User: The target is archaeal large ribosomal subunit protein eL18: MARKKRVNQALYDASIKLRILGKKGGGKIWTVLADMLLLPKRRRVCVNVLKINRETSPGETVAVAGKVLGNGSIDHPVTVSAYSFSSAARRKILDAGGRCISLEELAKENPKGSNIRVIR

The starting nanobody, numbered sequentially along its chain, is: EVQLVESGGGLVQAGGSLRLSCAASGSISGITNMGWYRQAPGKQRVVVASITSNGEIGYSNSVKGRFTISRDNAKNTVYLQMNSLKPEDTAVYYCWLWLGSNSQYWGQGTQVTVSS

Folding the sequences together gives this model.
């Protein structure tokens, strides 16, 4: 059973959940994010808090179809939705007054996907 | 509409303590974050501490180890215990909250003054 080769089961499960929520809620963003989660390992999205800080204003919501890493700093509150967060990234986002949620949680909060910035 | 009522501010000597509270009411279903900002004279409003609905807590570096935020979900109330106060902590402290995506609300503010 070559689980690592073709299938990260958690990624596939997350992708399937997003597609279902996207179909029910009408937001095409969720299908796009679901496809991005399944990119080959070397093309998977990894975003540092530095990029989030640079590309957002206070109170914005961002979606990352991948991992958020802790390099750099973030100095304003952002709702960051991602597949996973490093412990450093989570700490920095929270200390800036933001929050860290899963893509599934965001899709449930905002089914149509309005006012969400996708960062890759 | 959302109403936020702060209390607990005042004048205190350096090294002293204050406890702020903020009660939220009105159309407040779906609060994701509650917390405190402060604004010193002539400066921008900055984050002091925040707590999410899941109990995750963040502090600015300037207050870590001295301030403690807590939340009573049944009362929709957030508290800020401020210990070891310094003159640099002098500011108007604002309660704030988020309701879902991008909906932020602010209280009127309460003055905290720390004398040397």
């Amino acid at each position: 059973m070559a689980r690592k080769k073709r299938v990260n089961q958690a990624l596939y499960d997350a992708s399937i959940k997003l597609r279902i929520l996207g179909k029910k809620g009408g937001g095409k963003i969720w299908t796009v994010l679901a496809d991005m989660l399944l990119l080959p390992k070397r093309r998977r999205v990894c975003v540092n808090v530095l990029k989030i800080n640079r590309e957002t204003s206070p109170g914005e919501t961002v979606a990352v179809a991948g991992k958020v890493l802790g390099n750099g700093s973030i100095d304003h509150p952002v709702t960051v939705s991602a597949y996973s967060f490093s412990s450093a990234a989570r700490r920095k986002i929270l200390d800036a007054g933001g929050r860290c949620i899963s893509l599934e949680e965001l899709a449930k909060e905002n089914p149509k996907g309005s006012n969400i910035r996708v960062i890759r | 509409e959302v109403q936020l009522v702060e209390s607990g501010g005042g004048l205190v000597q350096a090294g002293g303590s204050l406890r702020l509270s903020c009660a939220a009411s009105g159309s407040i279903s779906g609060i994701t974050n509650m917390g405190w900002y402060r604004q010193a004279p002539g400066k921008q409003r900055v984050v002091v501490a925040s707590i999410t609905s899941n109990g995750e807590i963040g502090y600015s570096n300037s207050v870590k180890g001295r301030f403690t935020i807590s939340r009573d979900n049944a009362k929709n109330t957030v508290y800020l215990q401020m210990n070891s106060l310094k003159p640099e902590d002098t500011a108007v402290y604002y309660c704030w909250l988020w309701l879902g995506s991008n909906s932020q609300y602010w209280g009127q503010g309460t003055q905290v003054t720390v004398s040397s």

Expert: Every structure and binding effect here is a model's prediction, presumably a fair guess but not a measurement.

User: The binder's G100, in CDR3, just grazes target R99. What does G100->R do?

Expert: Predicted binding is stronger, and this mutant becomes the baseline. R100 lies against target E109 and forms a salt bridge with it, so the gain probably comes from reaching a charge that glycine cannot.

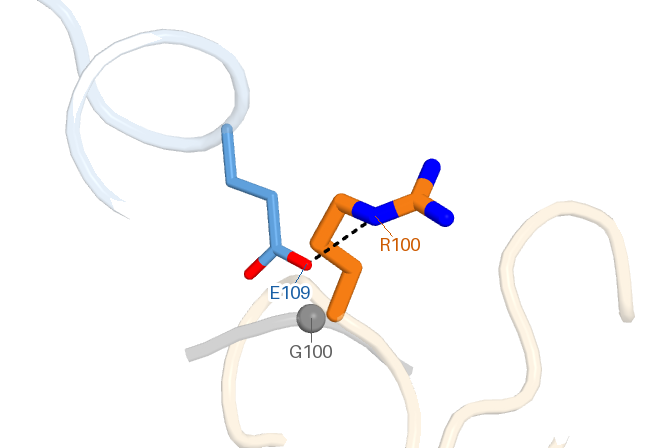
G100->R beside target E109, with the old side chain gray, the new one orange and target residues blue. Here and below, any dashes link polar atoms that lie close in one sampled model; a bond that most other predictions lack is treated as absent in the text.

User: E56 in CDR2 forms a salt bridge with target R90 and rests on L94. What about E56->Q?

Expert: It ranks far worse, so the baseline stands. No reliable binding pose emerges. Glutamine is nearly the same size but neutral, which suggests that the negative charge facing R90 is crucial.

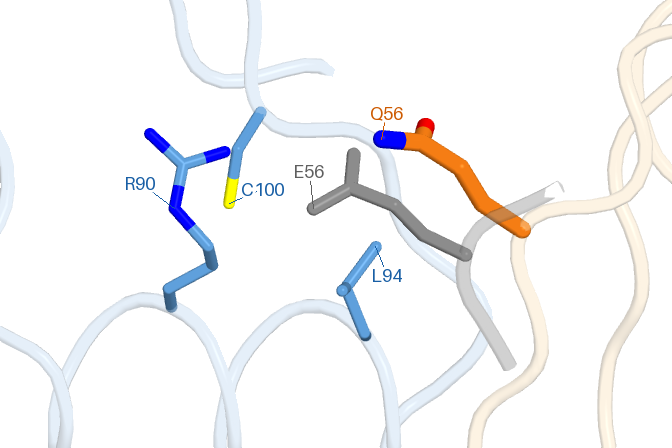
E56->Q with target R90, L94 and C100.

User: In CDR2, T52 brushes target L94, G98 and R99, while Y59's backbone hydrogen-bonds to D95. How does T52->M + Y59->H fare?

Expert: Predicted binding is far weaker, and both are dropped. M52 presses on target L94 and R99, and H59 keeps the backbone bond. Methionine may crowd the site, but neither mutation is tested alone.

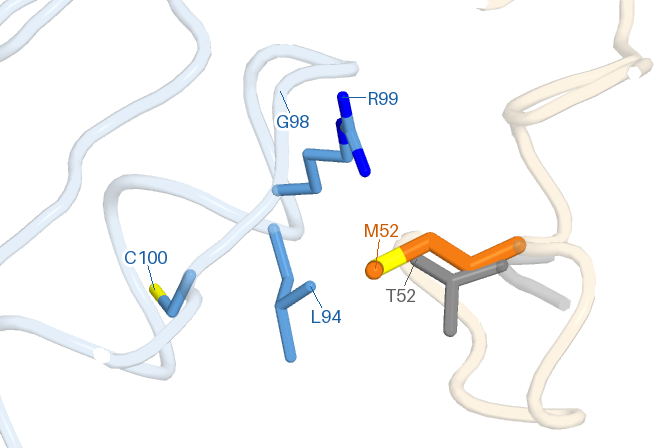
T52->M with target L94, G98, R99 and C100.

User: W96 in CDR3 lightly contacts target G97. And W96->Y?

Expert: This ranks worse, so tryptophan stays. Y96 makes the same light contact, leaving the loss unexplained.

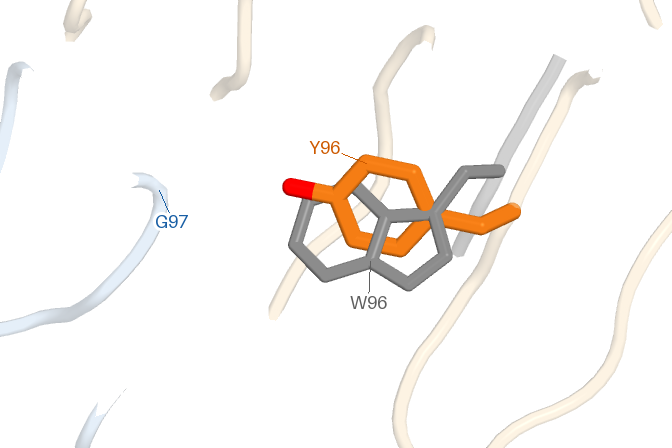
W96->Y with target G97.

User: What about E56->P + Y59->H, changing the residues that bond to target R90 and D95?

Expert: The pair ranks far worse and is discarded. The binder cannot be placed with confidence. Losing the acid could be enough, though proline may also distort CDR2 and H59 may contribute.

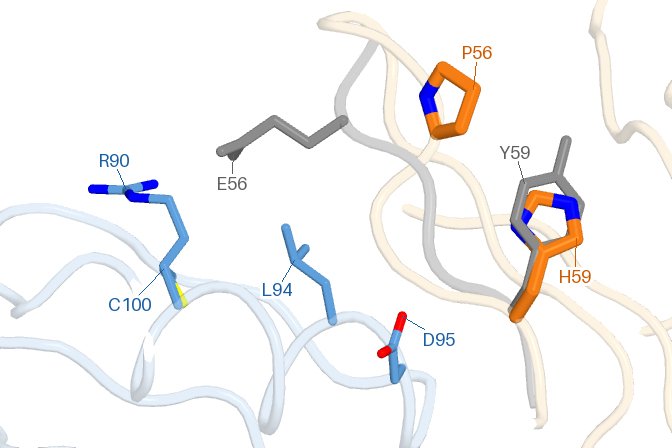
E56->P + Y59->H laid onto the baseline pose, with target R90, L94 and D95.

User: In CDR3, W98 lies against target G59, P77 and V78, and N102 hydrogen-bonds to T61. What follows from W98->I + N102->G?

Expert: Stronger predicted binding makes this the new baseline. I98 still rests on target G59, while G102 only skims it. The sparser contacts do not explain the gain. Smaller residues might let the loop settle more easily, but neither can be credited separately.

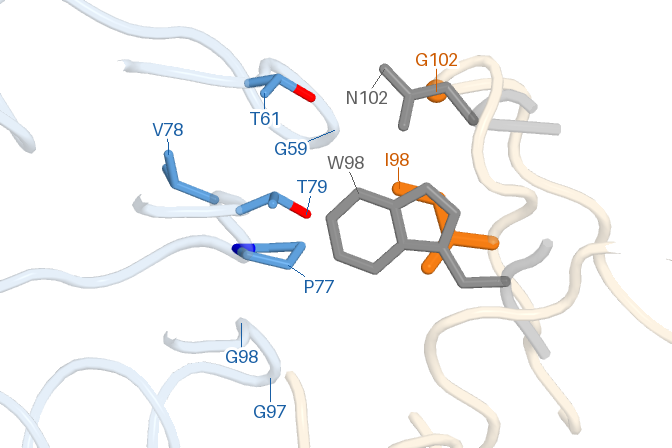
W98->I + N102->G with target G59, T61, P77 and V78.

User: I57 in CDR2 hydrogen-bonds through its backbone to target R91. What does I57->K change?

Expert: The ranking is about level, and the baseline keeps I57. K57 grazes target L94 and lacks the backbone bond, apparently at little net cost.

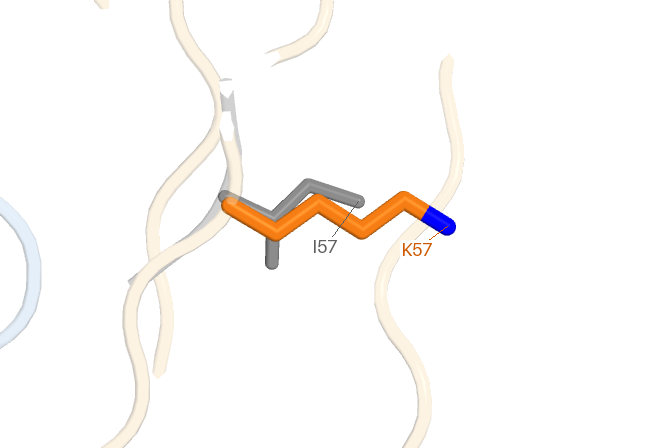
I57->K, with no target residue near enough to draw.

User: N54 in CDR2 has no consistent target contact. How about N54->S?

Expert: Predicted binding is essentially unchanged, so N54 stays. Serine finds no steady partner either, which probably explains the indifference.

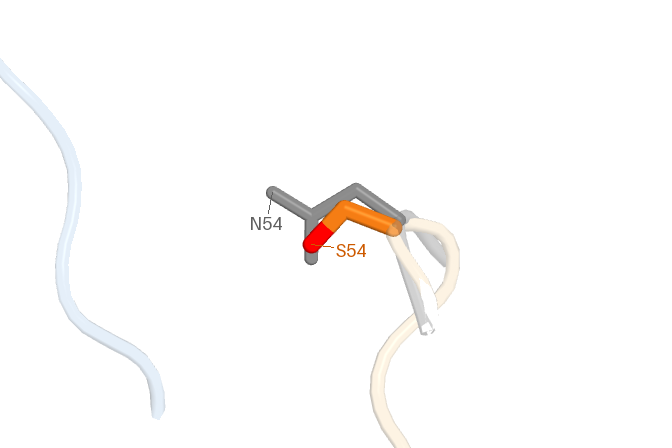
N54->S, with no target residue in drawing range.

User: I98 rests on target G59, and R100 pairs with target E109 near the like-charged R99. What about I98->N + R100->Y?

Expert: It ranks worse and is not kept. Y100 touches E109 without a salt bridge, and N98 has no steady contact. The binder's N33 also loses its bond to target G98, and W96 its packing against P77. The lost charge pair is a plausible cause, but either mutation could matter.

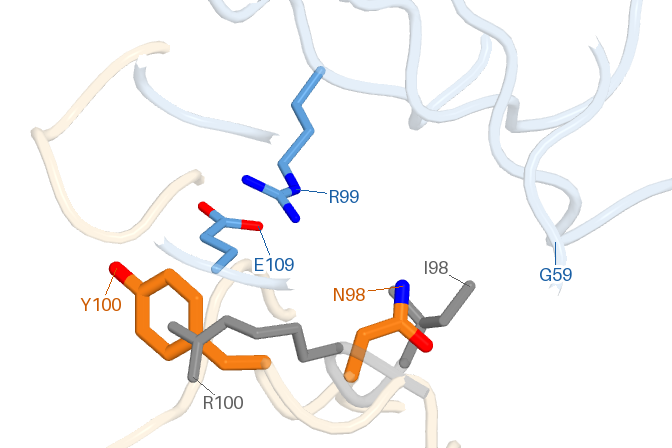
I98->N + R100->Y with target G59, R99 and E109.

User: L99 in CDR3 makes no lasting contact with the target. Does L99->F matter?

Expert: It ranks about the same, leaving the baseline as it is. Phenylalanine likewise does not engage the target.

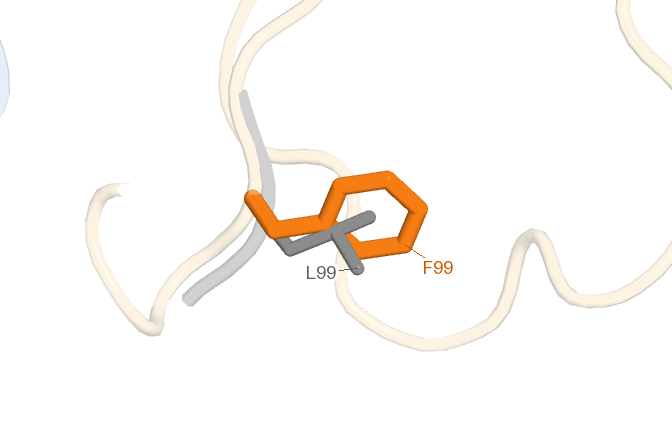
L99->F, with no target residue close enough to show.

User: The binder's G102 skims target G59. What happens with G102->I?

Expert: Predicted binding weakens, so glycine remains. I102 meets target N115 and the binder's Q104 settles against G59, but I98 loses its hold on G59. A branched side chain here seems to rearrange CDR3 unfavorably, even though R100 is no longer close to target R99.

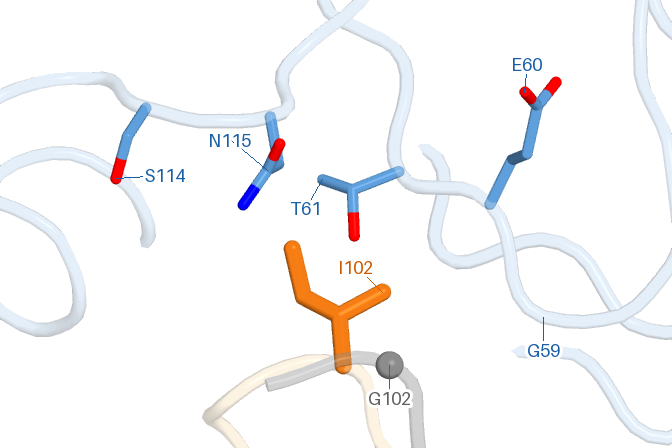
G102->I with target G59, T61 and N115.

User: E56 pairs with target R90, G102 skims G59, and Q104 in CDR3 brushes P58, G59 and P77. And E56->Q + G102->K + Q104->I?

Expert: This mutant ranks far worse and is set aside. The pose shifts: I104 lies against target P77, Q56 and K102 have no steady partners, and R100 loses its salt bridge to target E109. E56->Q is very damaging alone, so it probably accounts for much of this.

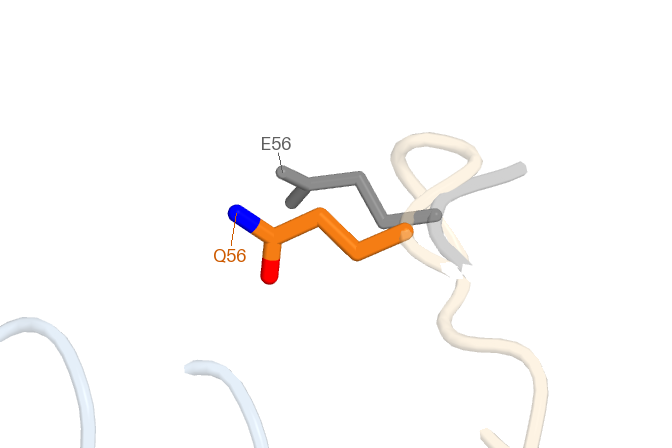
E56->Q with the old binder laid onto the new pose and no target residue near enough to draw.

User: What about E56->W + I98->Q + G102->M, replacing the partner of target R90 and two residues beside target G59?

Expert: Predicted binding is far weaker, and the baseline holds. There is no trustworthy pose to inspect. The result fits a need for E56, although the CDR3 mutations may add to the loss.

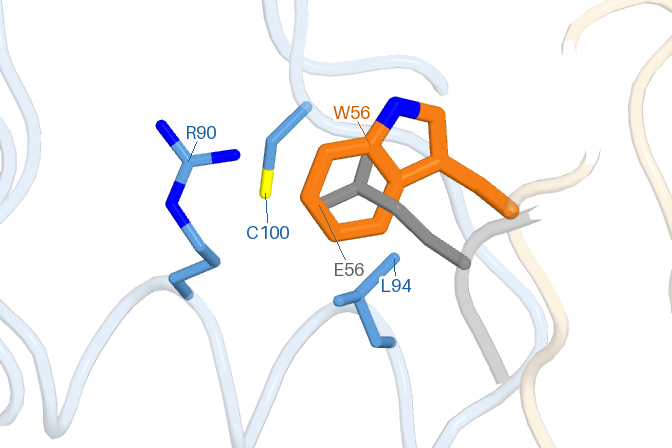
E56->W with target R90, L94 and C100.

User: S50 in CDR2 grazes target G97, while E56 and R100 pair with target R90 and E109. How does S50->H + E56->M + R100->E rank?

Expert: Far worse, so none is carried forward. The pose is uncertain, but both charge pairs are removed, and E100 would presumably repel target E109. The histidine's share is unknown.

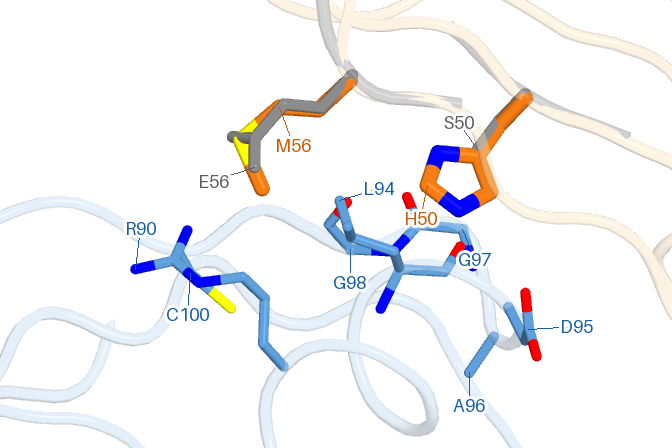
S50->H + E56->M laid onto the baseline pose, with target R90, L94 and G97.

User: I57 has that backbone bond to target R91. What does I57->M do?

Expert: Predicted binding holds about steady, and the baseline is unchanged. M57 keeps the bond, as suits a contact that does not use the side chain.

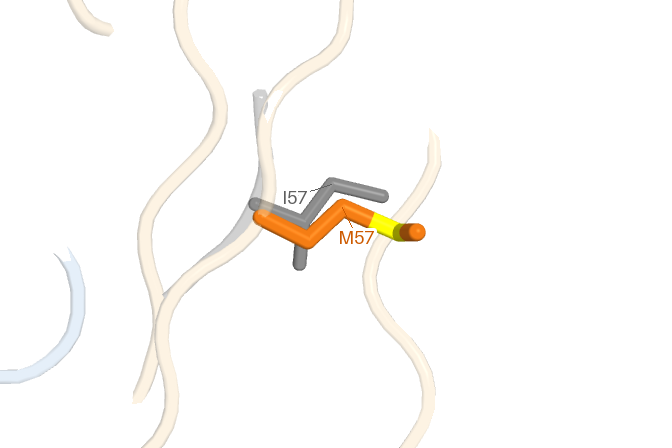
I57->M, with no target residue in drawing range.

User: I57 bonds to target R91, I98 rests on G59, and L99 has no steady partner. What about I57->K + I98->L + L99->F?

Expert: The combination ranks better and becomes the baseline. K57 retains the backbone bond, L98 lightly contacts target G59, P77 and G97, and F99 remains unengaged. The binder's S50 gains a hydrogen bond to the backbone of target L94. Since I57->K and L99->F are each neutral alone, leucine may improve the seating, but a joint effect is also possible.

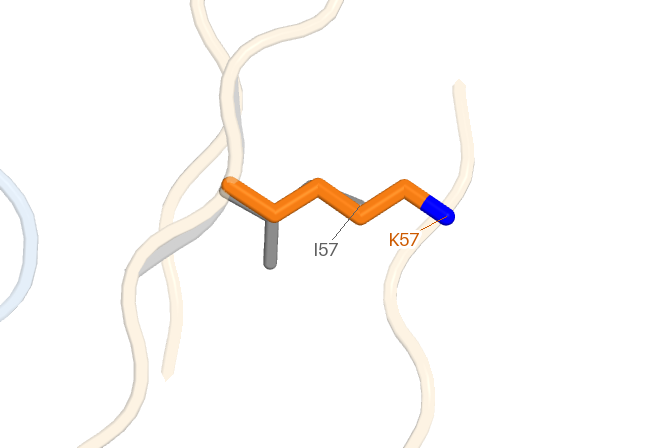
I57->K, with no target residue close enough to show.

User: N33 in CDR1 hydrogen-bonds to the backbone of target G97 and G98. And N33->G?

Expert: Predicted binding is weaker, so N33 is retained. G33 has no steady contact, most likely because those bonds depend on asparagine's side-chain amide.

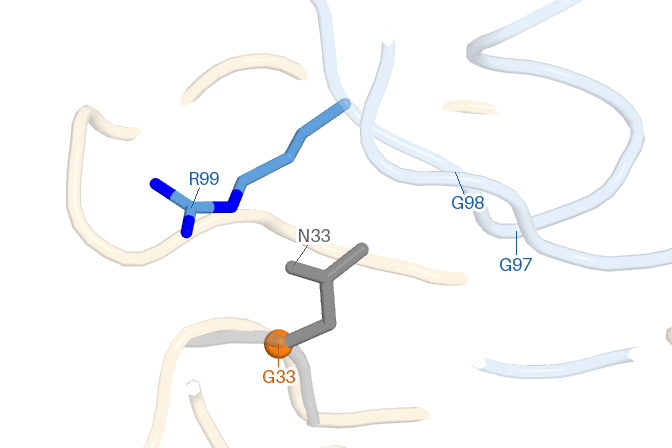
N33->G with target G97, G98 and R99.

User: Which design is best overall?

Expert: The one carrying I57->K + W98->L + L99->F + G100->R + N102->G, which ranks far better than the start and has a confidently predicted interface: EVQLVESGGGLVQAGGSLRLSCAASGSISGITNMGWYRQAPGKQRVVVASITSNGEKGYSNSVKGRFTISRDNAKNTVYLQMNSLKPEDTAVYYCWLLFRSGSQYWGQGTQVTVSS

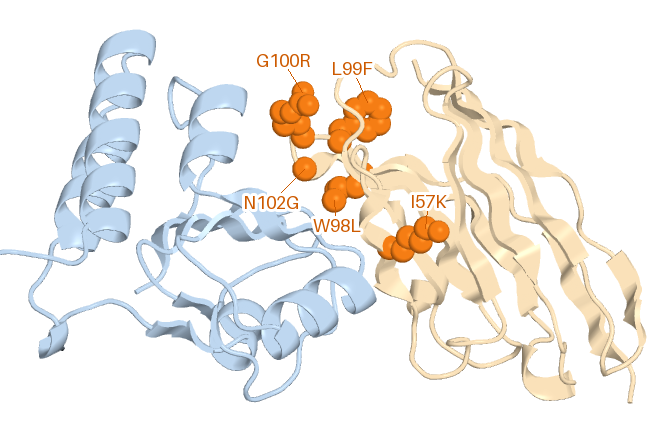
The final complex, with the target pale blue, the binder pale orange and side chains that differ from the start as orange spheres.

User: What does this target want from a binder?

Expert: The predictions favor complementary charges: above all glutamate at binder position 56 facing target R90, then arginine at 100 facing E109. They also favor asparagine at 33, bonding to the backbone of target G97 and G98, and tryptophan at 96, against P77 and G97.

Other contacts are modelled but not tested alone: the binder's K64 forms a salt bridge with target D95, Y59's backbone bonds to D95, S50 bonds to L94's backbone, and T32 and V47 rest on R99 and A96, respectively.

In CDR3, the best-ranked designs combine an aliphatic residue at 98 with glycine at 102. Positions 54, 57 and 99 tolerate the substitutions tried. The predictions argue against replacing E56, removing N33's side chain, swapping W96 for tyrosine, putting isoleucine at 102, or combining T52->M + Y59->H.